# Mutations in a minibinder against a bacterial conserved domain protein

The target is a bacterial protein known as conserved domain protein, possibly represented here by a single domain.

Target sequence: MVRRGSEMPFLRLMGCYCERFSPPRLRQSSTNCSGGVHMMVKKPLFPKRIRKIAGGFAFIEHRFLRKGFWESLSHIELLLYIFLVVVSDKNGLSYYGYDKIRRILRVNADQYINARNRLLAKDLIGFDGRVFQVLSLPDRPVIVKPVKEVRNGGWFSLGETVQEIIREKGRGINPNS

Starting binder sequence: GSPAEEAALRALVEEARRKLLEAARRGEKDFLTDERIDDFNRQMDELGMSPENRIRFWDVAELMRMAYNELQ

Computed backbone of the complex, before any changes:
Amino acid sequence: MVRRGSEMPFLRLMGCYCERFSPPRLRQSSTNCSGGVHMMVKKPLFPKRIRKIAGGFAFIEHRFLRKGFWESLSHIELLLYIFLVVVSDKNGLSYYGYDKIRRILRVNADQYINARNRLLAKDLIGFDGRVFQVLSLPDRPVIVKPVKEVRNGGWFSLGETVQEIIREKGRGINPNS
Amino acid sequence: GSPAEEAALRALVEEARRKLLEAARRGEKDFLTDERIDDFNRQMDELGMSPENRIRFWDVAELMRMAYNELQ
């Protein structure tokens, strides 16, 4: 039986790591991590149930939380970002369409478009009308200017477009045409 | 963007509108087919469209797709 008896376990390093990202009162013992004199040894609650990768997986870097990216996203933006991460391939690409994303995430059209555009503006994803790409993280969260909706300068009207579609479909109904 | 890029964006949106109406006349299930998406991306590549204006185009095209699909 080989032991690394005097070496500090990886769990101790993770314990100190957790304190930097956890509430201050996570450890309230008489000997805490301030000063580096003591350690907290964390044992798995269920040693036989430690997660192992069984198939394909996706990842999110720890710095996504540490560097403030997580806090920079609304709930719906975060939901969409996590979904795109989970479904992406090794290059960050995915191909889910608007209708499927809306249904899976249980968001309406305005919520989806707004979240997508804010993720684009925050430099977290790319989108070309069909393909999404989850991008490498920038050095720090991008501050998004207050916008928006479609910036078309007044030359596009969704309402007029809807009326045109209705008229085109109505033309096909006339039996004598 | 420059006035030239703004005019190019308007022209692409007008083309998308024409394709939308063509799809409506033909009873197509989706106006943004893979072929149409590829064609718009190719045009934007040839025009040197900025990333910002590509997003503006796709914002409008997605609203058109939403309207088209809701009216099916």
């Amino acid at each position: 039986m080989v032991r690394r008896g005097s070496e500090m376990p990886f769990l101790r390093l993770m314990g100190c790591y957790c304190e930097r990202f956890s509430p201050p009162r996570l450890r309230q013992s008489s000997t805490n991590c301030s000063g580096g004199v003591h350690m907290m040894v964390k044992k798995p609650l269920f040693p036989k149930r430690i997660r192992k990768i069984a198939g394909g997986f996706a990842f999110i870097e720890h710095r996504f939380l540490r560097k403030g990216f997580w806090e920079s996203l609304s709930h719906i933006e975060l939901l969409l970002y996590i979904f795109l991460v989970v479904v992406s391939d090794k290059n960050g690409l995915s191909y889910y369409g608007y209708d499927k994303i809306r249904r899976i995430l249980r968001v309406n059209a305005d919520q989806y478009i707004n979240a997508r555009n804010r993720l684009l503006a925050k430099d977290l994803i790319g989108f070309d009308g069909r393909v999404f790409q989850v991008l490498s993280l920038p050095d720090r969260p991008v501050i998004v200017k207050p916008v928006k909706e479609v910036r078309n300068g007044g030359w596009f009207s969704l309402g007029e477009t809807v009326q045109e579609i209705i008229r085109e479909k109505g033309r096909g109904i006339n039996p004598n045409s | 963007g420059s006035p030239a890029e703004e005019a190019a964006l308007r022209a692409l949106v007008e083309e998308a509108r024409r394709k939308l109406l063509e799809a409506a006349r033909r009873g197509e299930k989706d106006f943004l087919t893979d072929e149409r998406i590829d064609d718009f991306n190719r045009q934007m590549d040839e025009l040197g469209m900025s990333p910002e204006n590509r997003i503006r185009f796709w914002d409008v095209a997605e609203l058109m797709r939403m309207a088209y699909n809701e009216l099916q």

All structures and binding outcomes described here are computed predictions, not experimental measurements.

## Trial 1: leucine 63 to glycine and leucine 71 to tyrosine

Mutating the binder's leucine 63 to glycine and leucine 71 to tyrosine makes predicted binding much weaker than in the parent, the best design so far, which here is the starting sequence. Both leucines lie on the binder's third helix. Leu63 rests against the target's Ile113, Phe156 and Leu158, and Leu71 against Val162, Ile165 and Ile166. The variant cannot be placed reliably on the target. Glycine removes a hydrophobic side chain and tyrosine adds bulk, so either could be responsible. Neither is kept.

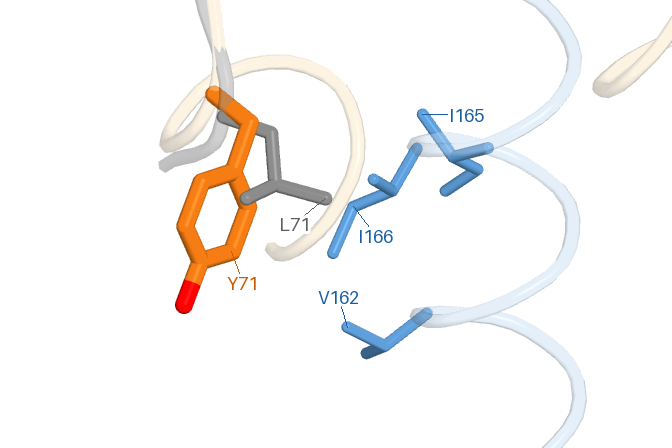
Leucine 71 to tyrosine, overlaid on the parent's pose near Val162, Ile165 and Ile166, with the old side chain gray, the new one orange and target residues blue. These views use one predicted model apiece and draw its polar contacts as dashes; some don't hold up in repeat predictions, and the text doesn't count them.

## Trial 2: arginine 10 to phenylalanine and arginine 56 to proline

With arginine 10 changed to phenylalanine and arginine 56 to proline, the predicted association is weaker than in the parent. Arg10, on the first helix, lies against the target's Trp155. Arg56, on the third, touches the target's Arg151 and hydrogen bonds to its backbone despite their like charges. No dependable pose emerges for the variant, which is discarded. Proline cannot supply that bond and tends to disrupt helices, but its effect is not separated from that of phenylalanine.

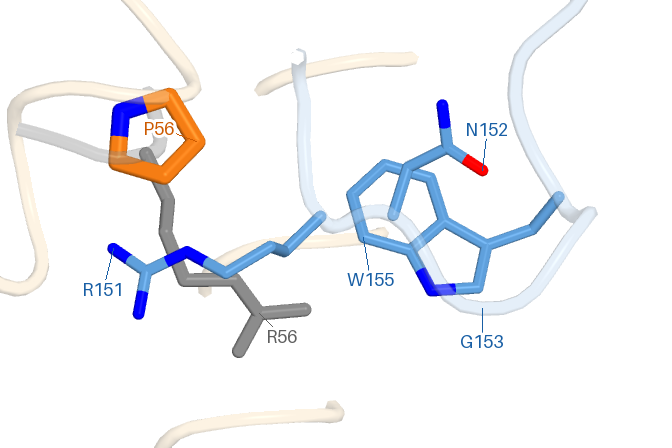
Arginine 56 to proline, overlaid on the parent's pose beside target Arg151, Asn152, Gly153 and Trp155.

## Trial 3: leucine 9 to isoleucine

If leucine 9 is mutated to isoleucine, the binder is expected to bind about equally well. Both isomers contact the target's Trp155 from the first helix, suggesting that the branching pattern matters little here. Elsewhere, the binder gains contacts with the target's Tyr98 and Arg102 but loses others, including its salt bridge to Arg130. The parent stands.

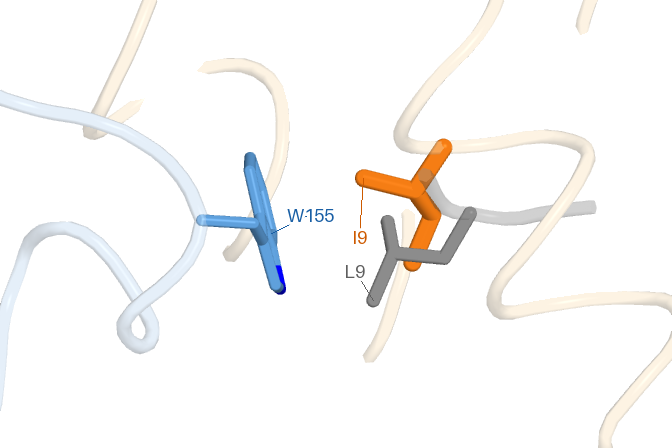
Leucine 9 to isoleucine, beside target Trp155.

## Trial 4: glutamate 6 to arginine and glutamate 52 to glycine

On mutation of glutamate 6 to arginine and glutamate 52 to glycine, predicted binding remains essentially unchanged. Glu6, on the first helix, only grazes the target's Asn152 and Trp155, while Glu52, on the third, forms a salt bridge with Arg151. Neither replacement holds a steady contact. The binder shifts, losing salt bridges to the target's Glu164 and Arg130 and gaining one between its Arg65 and the target's Asp99. These exchanges may offset one another, and the pair is not adopted.

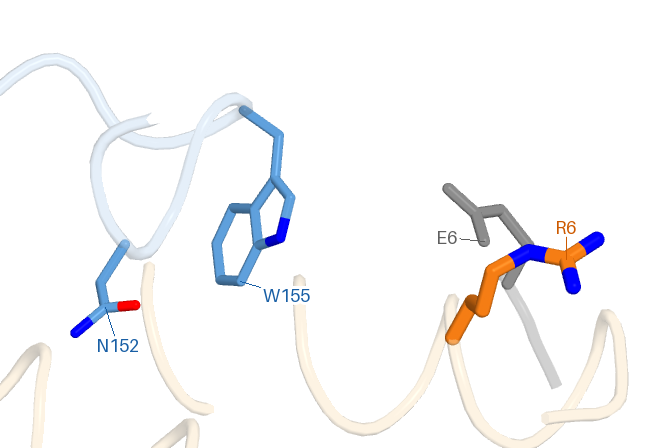
Glutamate 6 to arginine, with target Asn152 and Trp155.

## Trial 5: isoleucine 55 to phenylalanine

Under the isoleucine 55 to phenylalanine mutation, the modelled strength of the interaction is largely unaffected. This third-helix position meets the target's Leu120 with either side chain, while nonpolar contacts elsewhere are both gained and lost. The site appears to have room for a ring without rewarding it, and isoleucine stays.

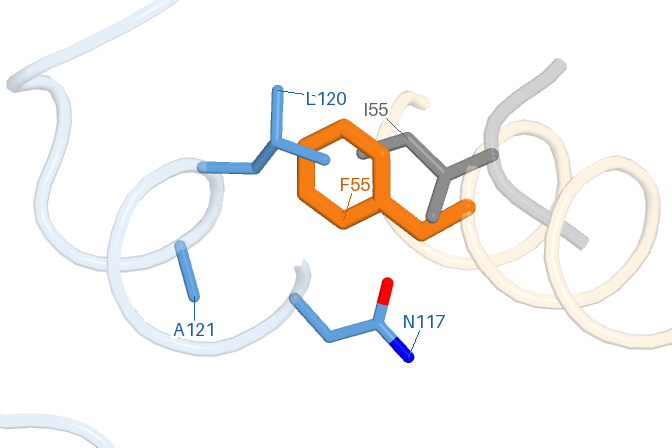
Isoleucine 55 to phenylalanine, near target Asn117, Leu120 and Ala121.

## Trial 6: leucine 21 to tyrosine

Leucine 21 to tyrosine moves predicted binding downward. From the first helix, Leu21 lies against the target's Glu164 and Glu168, whose side chains offer nonpolar carbons beneath their charged tips. With tyrosine, the binder's placement becomes uncertain, perhaps because the ring is too large for this surface. The mutation is dropped.

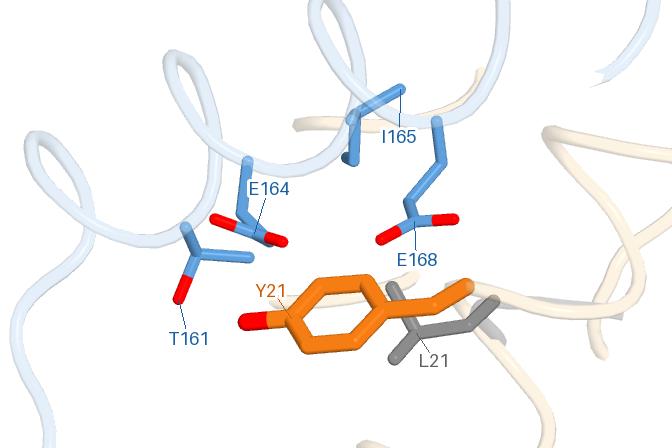
Leucine 21 to tyrosine, near target Thr161, Glu164, Ile165 and Glu168.

## Trial 7: leucine 21 to valine

Leucine 21 to valine makes predicted binding weaker. The model again settles on no reliable pose. Valine may be too short to reach the target's Glu164 and Glu168, and it is less suited to a helix. Since both a larger and a smaller residue fare worse, the site seems to select for leucine's size and shape, and Leu21 remains.

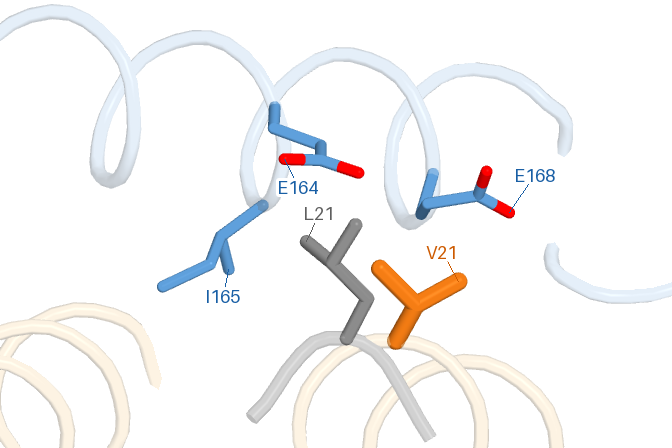
Leucine 21 to valine, near target Glu164, Ile165 and Glu168.

## Trial 8: arginine 56 to leucine

In the arginine 56 to leucine variant, the computed association is weaker than in the parent. Leucine removes the like charge beside the target's Arg151, but it cannot make the side-chain hydrogen bond to that residue's backbone, and the pose becomes uncertain. Arginine's reach and hydrogen bonding probably outweigh any repulsion, which also fits the earlier variant containing proline. Arg56 is retained.

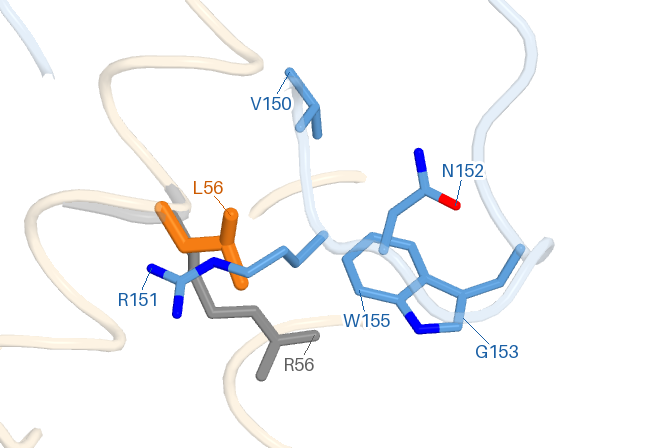
Arginine 56 to leucine, overlaid on the parent's pose beside the target segment from Val150 to Gly153 and Trp155.

## Trial 9: tyrosine 68 to phenylalanine and leucine 71 to methionine

If tyrosine 68 becomes phenylalanine and leucine 71 becomes methionine, the binder is predicted to bind worse. Near the end of the third helix, Tyr68 touches the target's Ile165, and Leu71 covers Val162, Ile165 and Ile166. Although both mutations are conservative, the variant has no well-defined placement and is set aside. The cause could be the missing hydroxyl, the more flexible methionine, or both.

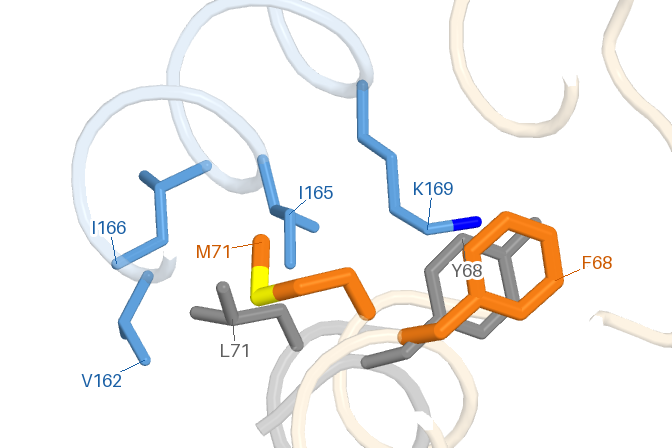
Tyrosine 68 to phenylalanine and leucine 71 to methionine, near target Val162, Ile165, Ile166 and Lys169.

## Trial 10: aspartate 59 to asparagine

On mutation of aspartate 59 to asparagine, predicted binding improves. Asp59, on the third helix, forms a salt bridge with the target's Arg116, hydrogen bonds to Asn117 and touches Val150. Asn59 hydrogen bonds to both Arg116 and Asn117 and lies against Ile113, while the binder's Met66 gains contact with the target's Tyr112 and Ile113. A neutral amide may be easier to bury in this partly hydrophobic site than a charge. This variant becomes the parent.

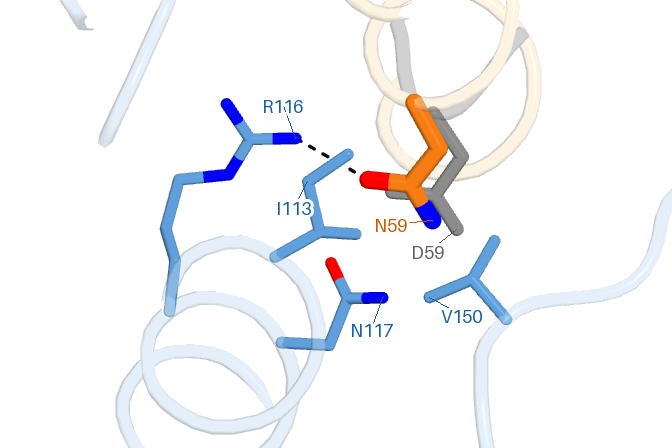
Aspartate 59 to asparagine, among target Ile113, Arg116, Asn117 and Val150.

## Trial 11: aspartate 34 to lysine

Under the aspartate 34 to lysine mutation, interaction with the target is predicted to be disfavoured. Asp34, on the second helix, forms a salt bridge with the target's Arg130. Lysine would turn that attraction into repulsion, a likely reason why the variant cannot be positioned with confidence. Aspartate is kept.

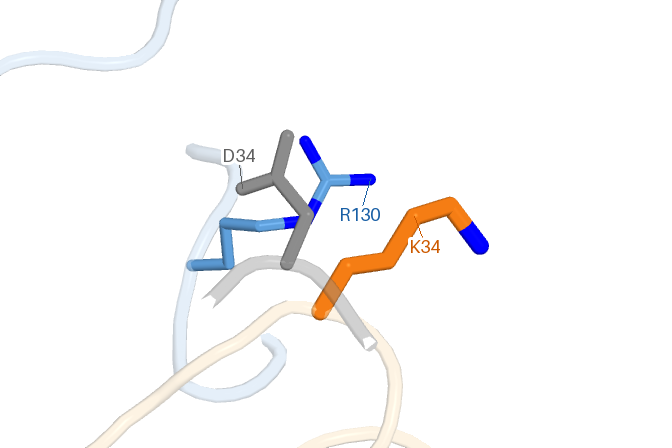
Aspartate 34 to lysine, beside target Arg130.

## Trial 12: arginine 10 to tyrosine and leucine 63 to alanine

Arginine 10 to tyrosine together with leucine 63 to alanine sends predicted binding sharply downward. In the parent, Arg10 contacts the target's Trp155 and Leu63 its Phe156, whereas the variant has no trustworthy pose and is abandoned. Both variants that shorten Leu63 fare very poorly, which suggests a need for hydrophobic bulk, although each carries a second mutation.

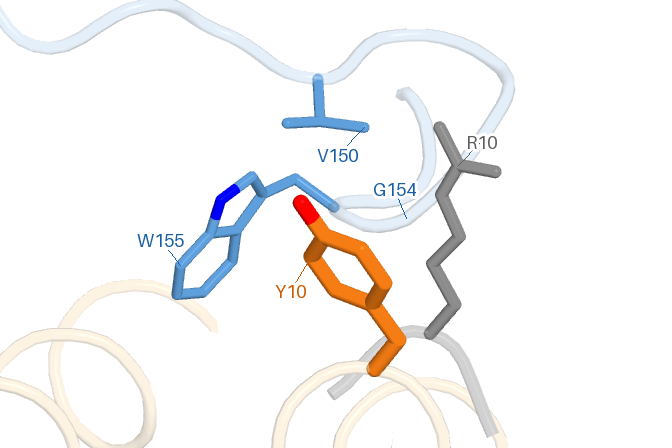
Arginine 10 to tyrosine, near target Val150, Gly154 and Trp155.

## Trial 13: valine 13 to arginine and asparagine 41 to arginine

Mutating valine 13 and asparagine 41 both to arginine makes predicted binding much weaker. Val13, on the first helix, touches the target's Trp155, and Asn41, on the second, hydrogen bonds to the backbone of Asp128. The variant's placement is unresolved. A long, charged side chain could crowd either site, and Arg41 would lie near the target's Arg130, but the two effects cannot be separated. Neither mutation is carried forward.

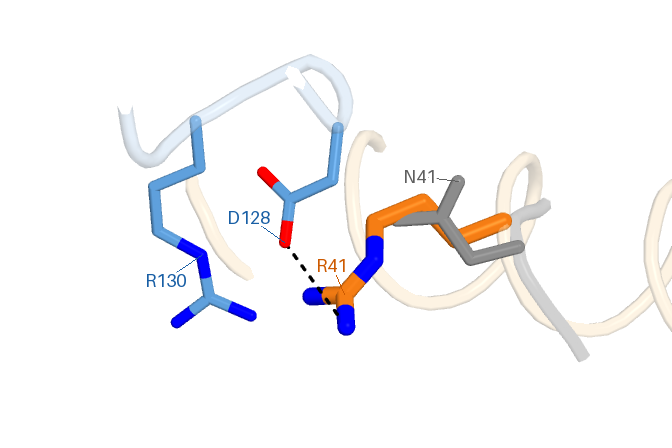
Asparagine 41 to arginine, near target Asp128 and Arg130.

## Trial 14: isoleucine 55 to alanine

In the isoleucine 55 to alanine variant, the predicted association is weaker than in the parent. Isoleucine rests against the target's Leu120, whereas alanine only brushes Leu120 and Asn117. A new hydrogen bond from the binder's Glu6 to the target's Trp155 evidently does not compensate. Given the tolerance of phenylalanine, this position seems to need a sizeable hydrophobic group, and Ile55 stays.

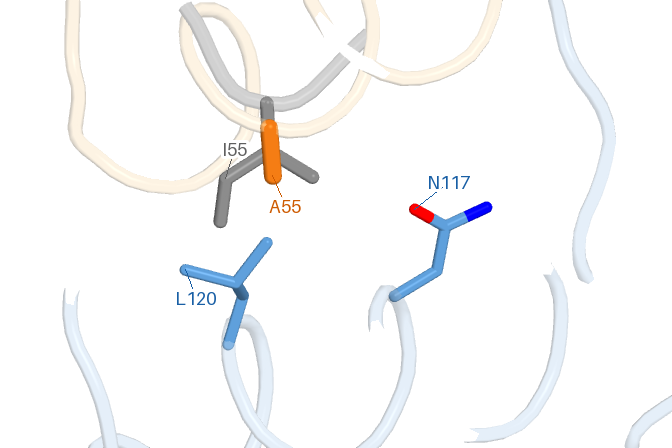
Isoleucine 55 to alanine, near target Asn117 and Leu120.

## Trial 15: asparagine 69 to aspartate

If asparagine 69 is mutated to aspartate, the binder is expected to bind much better. Both residues hydrogen bond to the target's Tyr98 from late in the third helix. Elsewhere, the binder gains contacts with the target's Val147 and Val150, while some involving Trp155 and Val162 lapse. A carboxylate may accept the tyrosine's hydrogen bond more strongly than an amide, but the contacts alone do not explain so large a gain. This variant, which retains Asn59, becomes the parent.

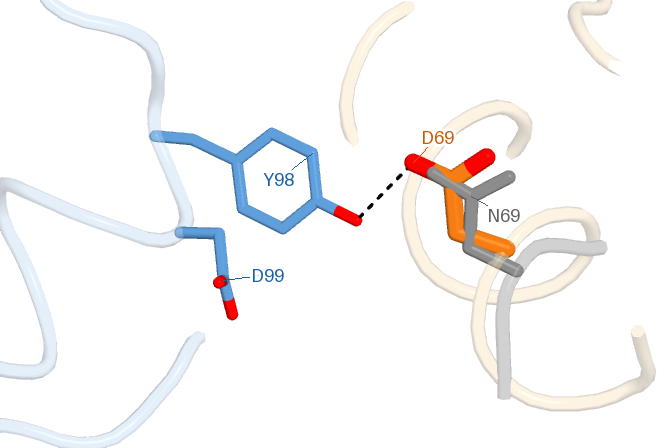
Asparagine 69 to aspartate, beside target Tyr98 and Asp99.

## Trial 16: arginine 10 to tyrosine

On mutation of arginine 10 to tyrosine alone, predicted binding deteriorates. Arg10 lies against the target's Trp155, but Tyr10 makes no lasting contact. The binder also loses its contact with Val147 and a backbone hydrogen bond to Arg116, despite gains at the target's Asp128 and Asn117. Arginine's flexible chain may follow the tryptophan surface better than a rigid ring, consistent with both earlier pairs that put an aromatic residue here. The parent is unchanged.

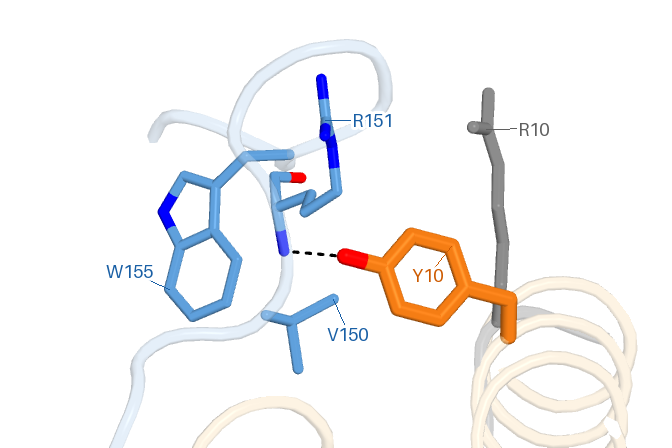
Arginine 10 to tyrosine, near target Val150, Arg151 and Trp155.

## Trial 17: arginine 36 to glutamine and alanine 61 to valine

With arginine 36 changed to glutamine and alanine 61 to valine, interaction with the target is predicted to be favoured. Neither position, on the second and third helices respectively, touches the target steadily before or after. Elsewhere, the binder's Glu6 gains a hydrogen bond to the target's Trp155, Asn41 meets Asp128 and Ile55 reaches Ala121, while some contacts with Ile113 and Val150 disappear. The benefit is presumably indirect, perhaps through the binder's internal packing or charge, and cannot be assigned to either mutation. Both are kept.

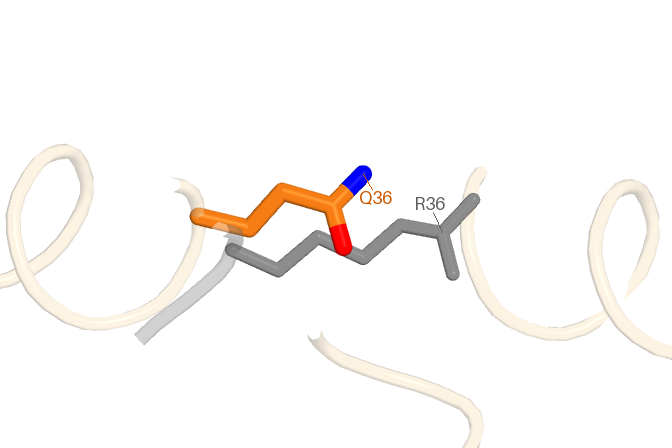
Arginine 36 to glutamine, with no target residue close enough to be drawn.

## The resulting design

The best design overall is that of trial 17. It carries arginine 36 to glutamine, aspartate 59 to asparagine, alanine 61 to valine and asparagine 69 to aspartate. Its interface is modelled with confidence, and its predicted binding is far stronger than that of the starting design.

Final binder sequence: GSPAEEAALRALVEEARRKLLEAARRGEKDFLTDEQIDDFNRQMDELGMSPENRIRFWNVVELMRMAYDELQ

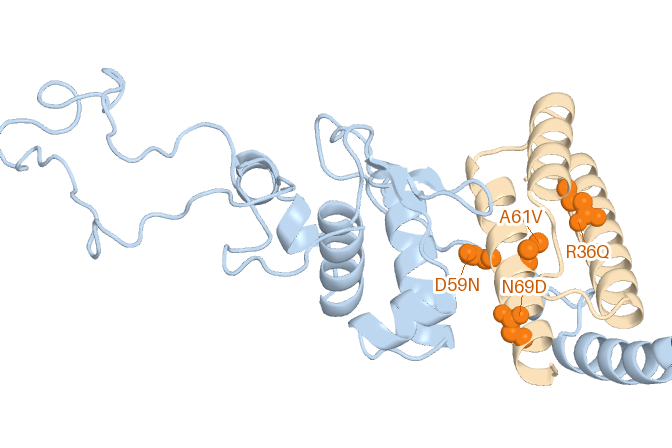
The final complex, with the target pale blue, the binder pale orange and side chains that differ from the start as orange spheres.

## What the target wants from a binder

The predictions favour a third helix with substantial hydrophobic side chains. Ile55 covers the target's Leu120, Val60 and Met64 meet Phe156, Leu63 meets Leu158, Met66 lies against Tyr112 and Ile113, and Leu71 covers Val162, Ile165 and Ile166. On the first helix, they favour leucine at position 21, against the target's Glu164, Ile165 and Glu168, and an aliphatic residue at position 9 beside Arg10 and Val13, all facing Trp155.

Among the binder's polar positions, the predictions favour a neutral amide at 59 near the target's Asn117, a carboxylate at 69 for Tyr98, an acid at 34 for Arg130, and arginine at 56 to reach the backbone of the target's loop.

They disfavour an aromatic ring at position 10, tyrosine or valine at 21, lysine at 34, alanine at 55 and leucine at 56. On the less direct evidence of paired mutations, they also argue against shortening Leu63, replacing Leu71 or Tyr68, and placing arginines at 13 and 41.